User: The target is ribosomal protein S10 from Eustigmatales.
Target sequence: MTKKMYMRCQTHSKKNISKLYFLLKELTKKYNFVFYCVCLPKKIKKYTVLKSPNGDKKSKDQFEIRLYNFLIILLYNSNLLNNILKNILYFFKPNILVKISHTIK
Starting antibody Fv, numbered sequentially along each chain: VH: EVQLQQSGPELVKPGASVKVSCKASGYTFTDYNMYWVKQNHGESLEWIAYIFPVLDITFYNQKFQGKATVTLDKSSSTAFMHLNSLTSEDSAVYYCARPDEEHVFWGQGTLVTVSA VL: QAVVTQESALTTSPGETVTLTCRSSTGAAALPGRVNWVQEKPDHLFSGLIGVGNKRFPGVPARFSGSLTGDKAVLTITGAQTEDEAIYFCALLDPDYTVFGGGTKLTVL

Predicted complex (target, then binder):
Amino acid sequence: MTKKMYMRCQTHSKKNISKLYFLLKELTKKYNFVFYCVCLPKKIKKYTVLKSPNGDKKSKDQFEIRLYNFLIILLYNSNLLNNILKNILYFFKPNILVKISHTIK
Amino acid sequence: EVQLQQSGPELVKPGASVKVSCKASGYTFTDYNMYWVKQNHGESLEWIAYIFPVLDITFYNQKFQGKATVTLDKSSSTAFMHLNSLTSEDSAVYYCARPDEEHVFWGQGTLVTVSA
Amino acid sequence: QAVVTQESALTTSPGETVTLTCRSSTGAAALPGRVNWVQEKPDHLFSGLIGVGNKRFPGVPARFSGSLTGDKAVLTITGAQTEDEAIYFCALLDPDYTVFGGGTKLTVL
């Protein structure tokens, strides 16, 4: 019975998405599943950080953080894959926010 | 009971190599990730390598690329870290660790001393 | 390559509230989801304290909390206890690798 999983990923780093993609590709060589990655509209968030110790606002820096959004769709047959994915995603958890659903909303 | 048992201390000469082991017990070795960490003189920690035993894949910190090589023996639930071309800067305590969402388990550490 | 900076040592008393800070050279330590906190007790006993989203690991006492303030990540111990005497590391999660700070030695007298 083919199951479907939707992984909505948000991250500030394209490099970590590339690492996740690489691990998923390698995993397809060992387990029977396929996946697709879909880019979603990104979000840009701006942050202001004061560089001066005295808090002088004219000595501030502004950071622009791009929040990349991706949808990964997995088609799989084995519940064993769920545990493996959980542990792989843990490596990325500090850098990639992943929301998992089994239905498209 | 999860345990990470590391090999004993090593005293080696500059230019030599060393192999540190981390034997895991109390869980299925391939179900969890591991990493190696260096602690300089009880001070800062540096991440060396992050290991995915299920795939036999290791990601290395760029600083340790070429210095450290990780291998696995799944039959003995053991990870190995080989450090080559040792210098005094490599003298440190090396830890293996197994994180999950509930706990972070650490090995007891392996002291490596590089002395002329 | 980020440099992560922590106080080298702090002293507090039982019952006092103490704050430990973590800054990075890139400012990334002040961003959501970037810093984890780890405790090292004597004999190299490492324990995770605060993870992604400033979430305490299971079994970590409620007196430990993580927050973001200005350009820093902050670990707060509300009502410090003598067993909290330890070294506290922040780990900055970088896109390519994790960077640890130098650690803060907390003394509770």
Structures and outcomes alike are computed, not measured, so any effect on binding is a prediction. The first candidate pairs heavy-chain L55N with light-chain G33E. Does it undermine what the running best already does well against the target?

Model: Yes, L55N with G33E is predicted to undermine it, and the starting design stays the running best. Heavy-chain Leu55, in CDR-H2, rests against target Leu23, Glu26 and Leu27 on a helix. Light-chain Gly33, in CDR-L1, only grazes target Pro94. The variant's modelled pose is too uncertain to read new contacts. A likely reason is that polar Asn suits the two target leucines less well than Leu does.

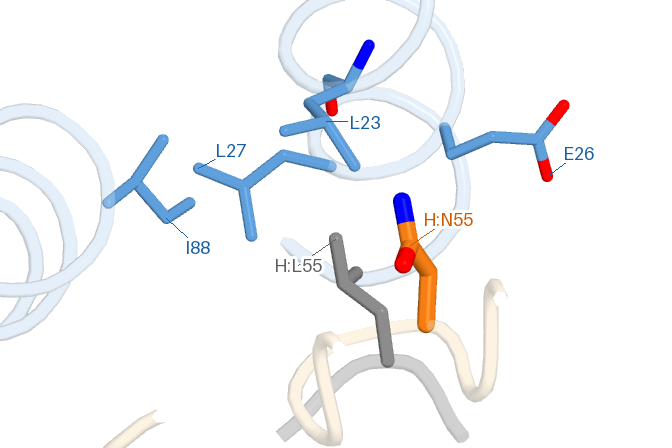
Heavy-chain L55N, with the old side chain gray, the new one orange and target Leu23, Glu26, Leu27 and Ile88 blue; the variant is laid onto the earlier design's pose. The close-ups each come from a single predicted structure, whose polar contacts are dashed; only those that persist from model to model count as bonds in the text.

User: Is the variant with heavy-chain I57M and light-chain P32F worth pursuing for binding?

Model: No, I57M with P32F is predicted to bind worse, so the running best is unchanged. Heavy-chain Ile57, in CDR-H2, sits against target Phe22, Leu23 and Glu26. Light-chain Pro32, in CDR-L1, has no lasting contact with the target. The contacts don't explain the loss: Met is apolar too, and the new interface isn't modelled reliably enough to show what changed.

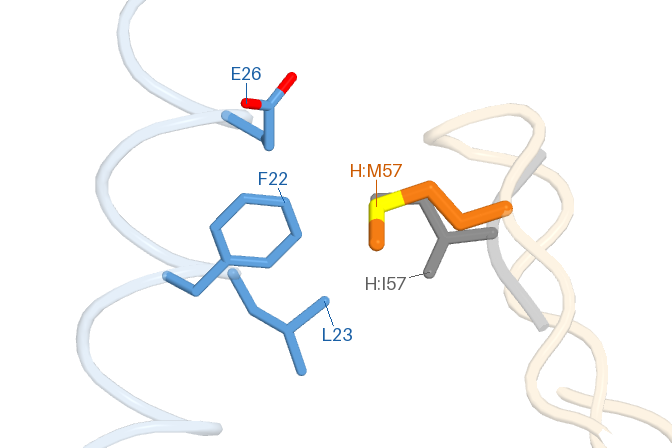
Heavy-chain I57M near target Phe22, Leu23 and Glu26.

User: How does heavy-chain F52M with light-chain L93Y look for binding?

Model: Poor; binding is predicted to deteriorate with F52M and L93Y, and neither is kept. Heavy-chain Phe52, in CDR-H2, lies against target Leu23, Ile88 and Phe91, while light-chain Leu93, in CDR-L3, touches target Pro94. The replacements' own contacts can't be placed with confidence. Met is apolar but has no aromatic ring, which may matter beside target Phe91. The part played by Tyr93 can't be separated out.

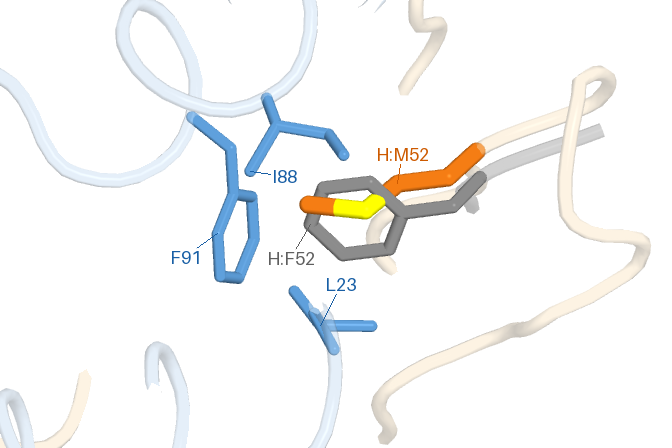
Heavy-chain F52M near target Leu23, Ile88 and Phe91.

User: The next candidate has heavy-chain F52H and light-chain G33E. Does it undermine what the running best does well?

Model: Yes, F52H with G33E is expected to undermine it, and the running best stands. His52 keeps a ring where Phe52 met target Leu23, Ile88 and Phe91, but it is more polar, which probably suits that apolar group less. Glu33 replaces a Gly that made only slight contact with target Pro94. The model gives no dependable view of either new side chain, so the blame can't be divided.

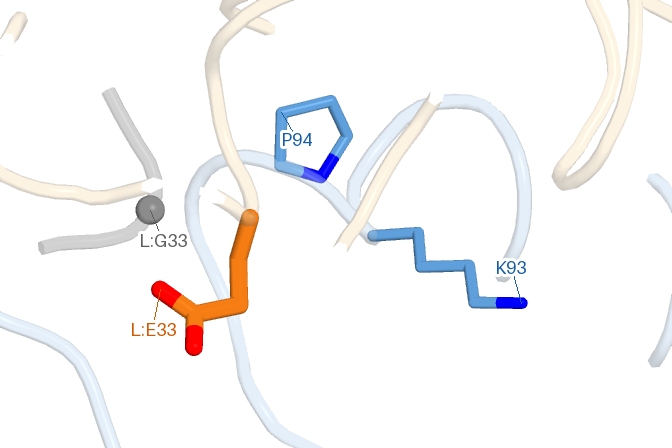
Light-chain G33E near target Lys93 and Pro94, with the variant laid onto the earlier design's pose.

User: Is the variant with heavy-chain D31N and Y50M worth pursuing?

Model: No, D31N with Y50M is predicted to bind worse, and both are dropped. Heavy-chain Asp31, in CDR-H1, makes a hydrogen bond through its backbone to target Asn87. Heavy-chain Tyr50, in CDR-H2, lies against target Phe91. The altered interface is unresolved. One plausible cause is that Met50 gives up the aromatic ring facing Phe91, though Asn31 may contribute as well.

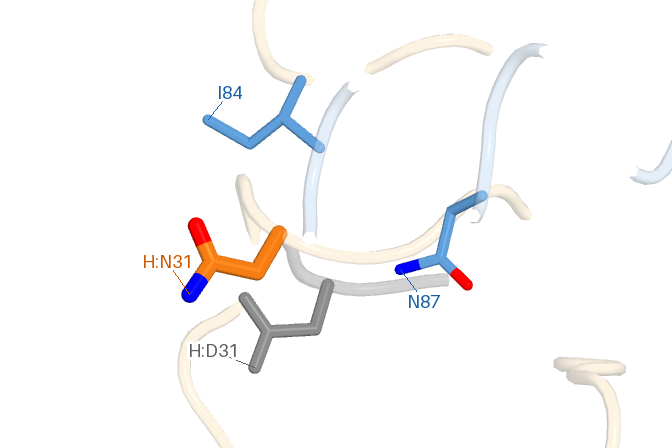
Heavy-chain D31N near target Ile84 and Asn87.

User: How does light-chain A30L with P95S look for binding?

Model: Promising: binding is predicted to improve with A30L and P95S, and this candidate becomes the running best. Residue 30, in CDR-L1, has no steady target contact as Ala or as Leu. In CDR-L3, Pro95 touched target Ser13, whereas Ser95 lightly meets target Asn16 and Asn95. Polar Ser may suit those two Asn residues better. Elsewhere, heavy-chain Leu55 loses its contact with target Leu23, so the gain has a modelled cost.

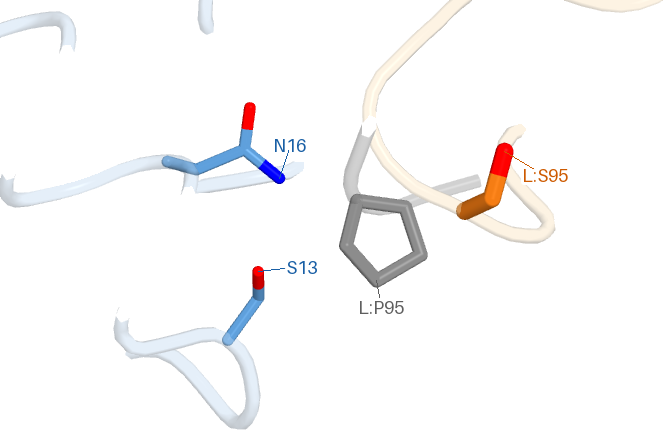
Light-chain P95S near target Ser13 and Asn16.

User: Does heavy-chain F52G with light-chain D96G undermine what the running best does well?

Model: Yes, severely: F52G with D96G is predicted to bind far worse, and the running best is kept. Phe52 supplies the apolar contact with target Leu23, Ile88 and Phe91. Light-chain Asp96, in CDR-L3, forms a salt bridge with target Lys15 and hydrogen bonds with target Ser13 and Asn16. Gly has no side chain to do either job, which probably accounts for much of the loss. How it divides between the two positions is unknown.

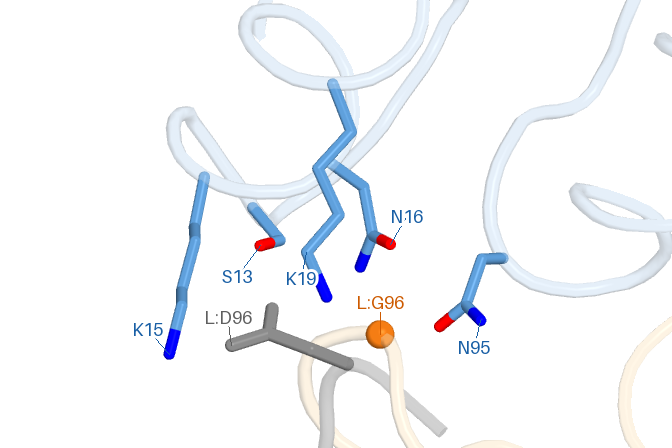
Light-chain D96G near target Ser13, Lys15, Asn16, Lys19 and Asn95, with the variant laid onto the earlier design's pose.

User: Is the variant with light-chain R34D and Y97K worth pursuing?

Model: No, R34D with Y97K is predicted to bind far worse, so the running best is unchanged. Light-chain Arg34, in CDR-L1, rests on target Pro94, and Tyr97, in CDR-L3, lightly touches target Lys19 and Asn95. The new side chains have no trustworthy placement. Lys97 would bring a positive charge near target Lys19, a likely source of repulsion, but R34D changes a charge too and could be equally responsible.

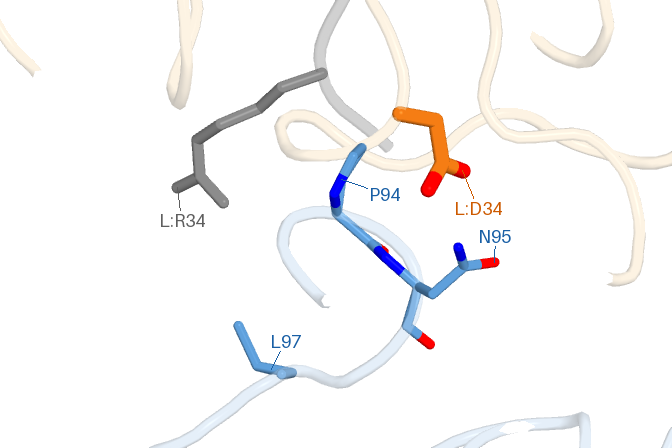
Light-chain R34D near target Pro94, Asn95 and Leu97, with the variant laid onto the earlier design's pose.

User: How does light-chain R34L with D96W look?

Model: Poor; R34L with D96W is predicted to weaken binding greatly, and it isn't carried forward. Arg34 had its contact with target Pro94, and Asp96 its salt bridge with target Lys15. Trp96 can't supply the negative charge that pairs with Lys15, which probably hurts. Leu34 also removes a charge, and with no clear pose for the variant, the two effects stay tangled.

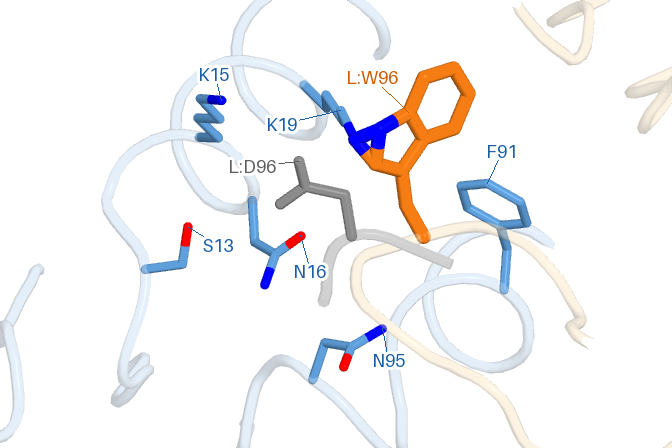
Light-chain D96W near target Ser13, Lys15, Asn16, Lys19, Phe91 and Asn95.

User: Does light-chain L31E with G33L undermine what the running best does well?

Model: Yes, L31E with G33L is predicted to undermine it badly, and the running best remains. Both positions are in CDR-L1. Leu31 sits against target His12 and Asn95, while Gly33 has only a slight contact with target Pro94. These modest contacts don't explain so large a loss, and the variant's interface is too poorly defined to help.

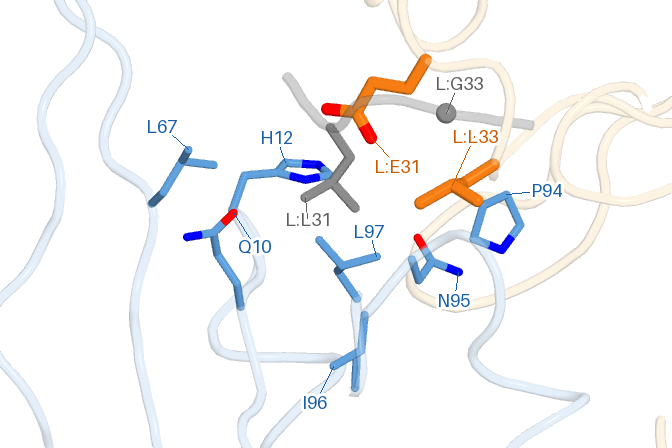
Light-chain L31E and G33L near target Gln10, His12, Leu67, Pro94, Asn95, Ile96 and Leu97, with the variant laid onto the earlier design's pose.

User: Is the variant with heavy-chain Y50M and light-chain L30Y worth pursuing?

Model: No, Y50M with L30Y is predicted to bind far worse, and both are set aside. Tyr50 again gives up its place against target Phe91, and losing its aromatic ring may again be part of the cause. Leu30 had no steady target contact, so nothing visible shows what Tyr30 disturbs, if anything. The new arrangement can't be read.

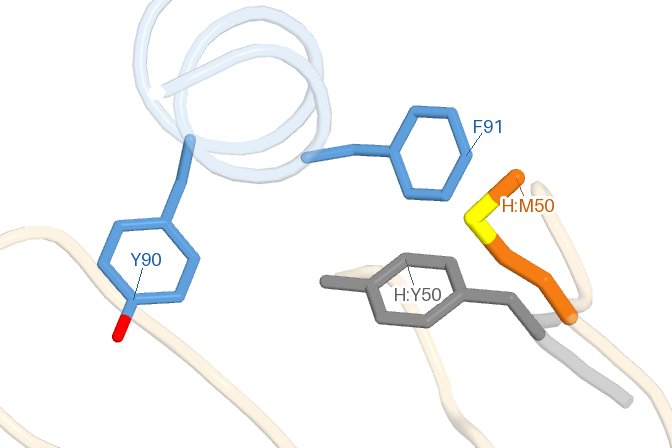
Heavy-chain Y50M near target Tyr90 and Phe91, with the variant laid onto the earlier design's pose.

User: How does heavy-chain D31E with L55V look for binding?

Model: Promising: D31E with L55V is predicted to bind better and becomes the running best. Glu31 keeps the backbone hydrogen bond to target Asn87. Val55 keeps Leu55's contacts with target Glu26 and Leu27, plausibly because it is still apolar. Nearby, heavy-chain Tyr32 now meets target Asn87 and heavy-chain Val54 reaches target Leu27. Neither replacement can be credited alone.

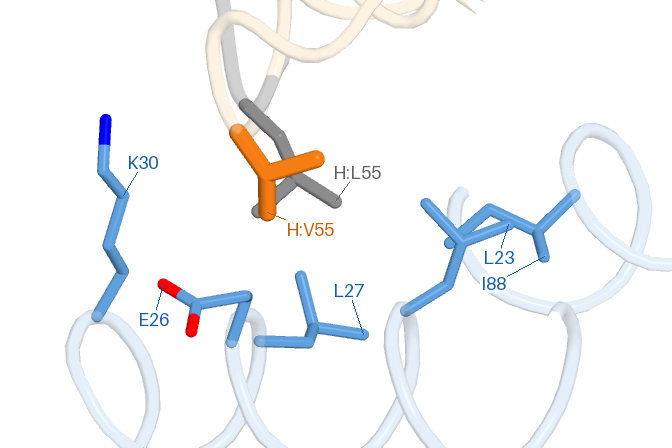
Heavy-chain L55V near target Leu23, Glu26, Leu27, Lys30 and Ile88.

User: Does light-chain G33Y with D94N undermine what the running best does well?

Model: No, G33Y with D94N is predicted to build on it, and it becomes the running best. Tyr33 touches target Pro94 as slightly as Gly33 did. In CDR-L3, Asn94 settles more firmly than Asp94 against target Asn95. The larger change is at light-chain Arg34, whose side chain now hydrogen-bonds to the backbone of target Tyr90 and Phe91. That may outweigh three losses: heavy-chain Pro99 from target Tyr90, light-chain Leu93 from target Pro94, and Ser95's backbone hydrogen bond to target Asn95.

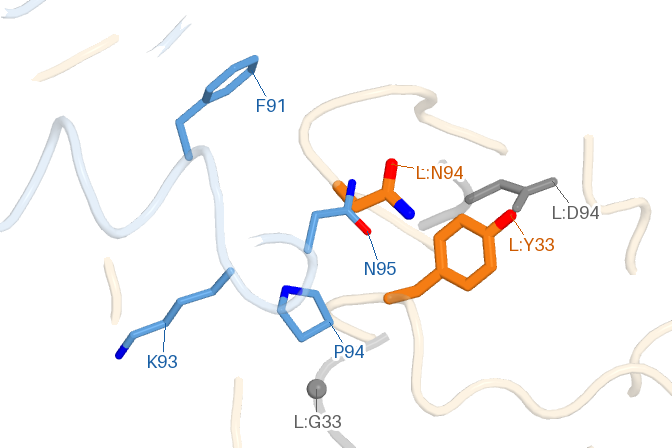
Light-chain D94N and G33Y near target Phe91, Lys93, Pro94 and Asn95, with the old binder laid onto the new pose.

User: Is the variant with heavy-chain D100L and light-chain N94Q worth pursuing?

Model: No, D100L with N94Q is predicted to bind worse, and the running best is retained. In CDR-H3, Leu100 has the same faint contacts with target Asn87 and Tyr90 as Asp100. Gln94 loses Asn94's contact with target Asn95. Arg34 regains target Pro94 but gives up hydrogen bonds to the backbone of target Phe91 and Lys93. Gln has the same polar group as Asn on a longer side chain, so size may matter here.

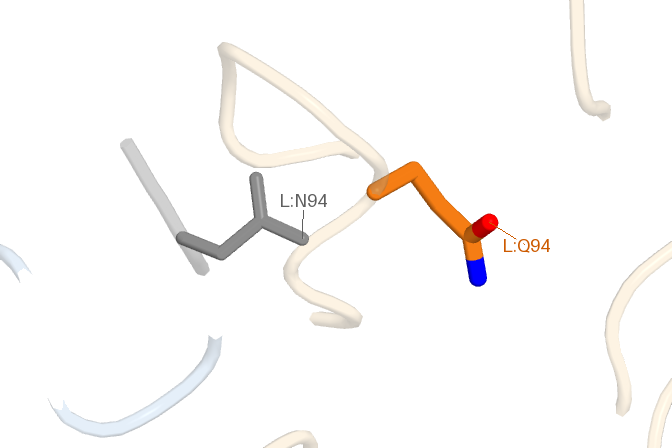
Light-chain N94Q, with the old binder laid onto the new pose and no target residue close enough to be drawn.

User: How does light-chain L31H with D96S look?

Model: Poor; L31H with D96S is predicted to weaken binding, and neither is adopted. His31 loses Leu31's slight contact with target Pro94. Ser96 exchanges Asp96's hydrogen bonds to target Asn16 and Asn95 for one to target Lys19. Arg34 also loses its hydrogen bond to the backbone of target Phe91, and Ser95 its backbone hydrogen bond to Lys19. Losing the acid at 96 is a likely contributor, since Ser is uncharged.

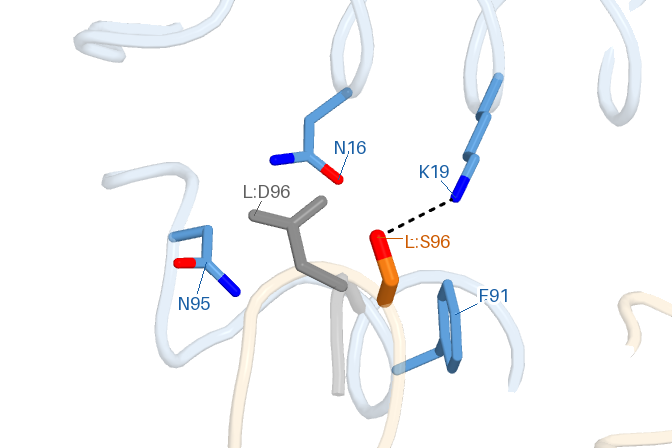
Light-chain D96S near target Asn16, Lys19, Phe91 and Asn95.

User: Does light-chain L31W with S95T undermine what the running best does well?

Model: Yes, L31W with S95T is predicted to undermine it, so the running best stays. Yet the contacts don't show why. Trp31 moves from a slight touch on target Pro94 to a fuller contact with target Ile65. Thr95 keeps Ser95's hydrogen bonds to target Asn16, Asn95 and Lys19 and its contacts with target Phe91 and Phe92.

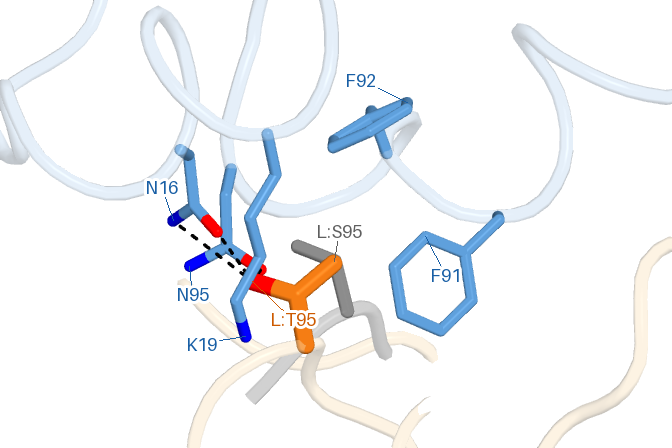
Light-chain S95T near target Asn16, Lys19, Phe91, Phe92 and Asn95.

User: Is the variant with heavy-chain P99D and light-chain P32G worth pursuing?

Model: Yes, P99D with P32G is predicted to bind better, and it becomes the running best. In CDR-H3, Asp99 makes a fuller contact with target Tyr90 than Pro99 did. Gly32 keeps Pro32's faint touch on target Pro94 and Asn95. The firmer Tyr90 contact may help, but the two replacements were never separated.

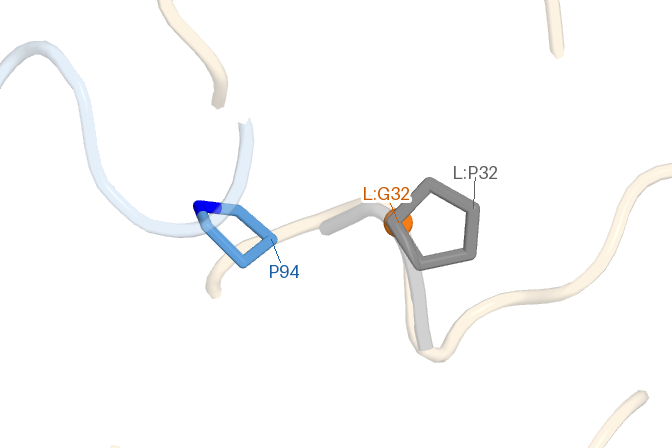
Light-chain P32G near target Pro94.

User: Which design is best overall, and how does it compare with the start?

Model: The P99D and P32G candidate is the overall best, predicted to bind far better than the starting design. It also carries heavy-chain D31E and L55V and light-chain A30L, P95S, G33Y and D94N.
Final design: VH: EVQLQQSGPELVKPGASVKVSCKASGYTFTEYNMYWVKQNHGESLEWIAYIFPVVDITFYNQKFQGKATVTLDKSSSTAFMHLNSLTSEDSAVYYCARDDEEHVFWGQGTLVTVSA VL: QAVVTQESALTTSPGETVTLTCRSSTGAALLGYRVNWVQEKPDHLFSGLIGVGNKRFPGVPARFSGSLTGDKAVLTITGAQTEDEAIYFCALLNSDYTVFGGGTKLTVL

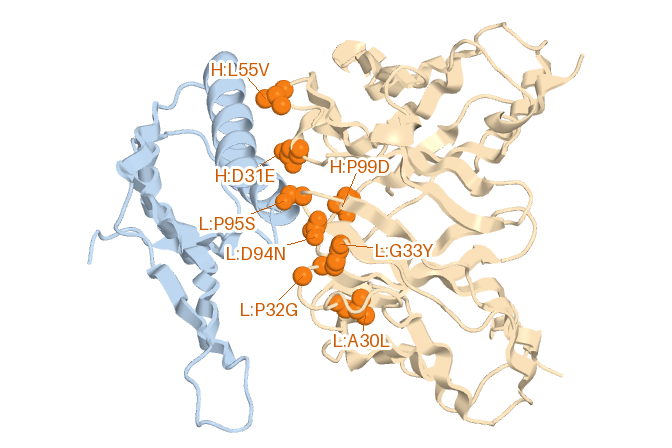
The whole final complex, with the target pale blue, the binder pale orange and the side chains that differ from the start as orange spheres.

User: What does this target want from a binder?

Model: The predictions favor an apolar, partly aromatic heavy-chain surface against the target's helices. Phe52 meets target Leu23, Ile88 and Phe91; Met, His and Gly there all appear in losing pairs. Tyr50 faces target Phe91, and Met fails there in two different pairs. At 55, the apolar Val belongs to a winning pair and the polar Asn to a losing one. Ile57 is best left alone, since its one replacement, Met, comes with a loss. Phe59 also lies against target Lys19, Leu23 and Phe91, but was never varied.

On the light chain, the predictions favor an acid at 96, where Asp pairs with target Lys15; Gly, Trp and Ser all accompany losses. They also favor Arg at 34, which reaches the backbone of target Tyr90, Phe91 and Lys93, while Asp and Leu accompany large losses. Small polar residues suit 94 and 95: Asn94 and Ser95 arrive in winning pairs, and the slightly larger Gln94 and Thr95 in losing ones.

Other positions call for more caution. At light-chain 33, Tyr sits in a winning pair but Glu and Leu in losing ones, so bulk alone doesn't decide it. Leu31 is safest kept, as Glu, His and Trp all come with losses. Adding positive charge near target Lys19, as Y97K does, also looks unwise. Because every candidate changes two residues at once, these are leanings for each position, not isolated effects.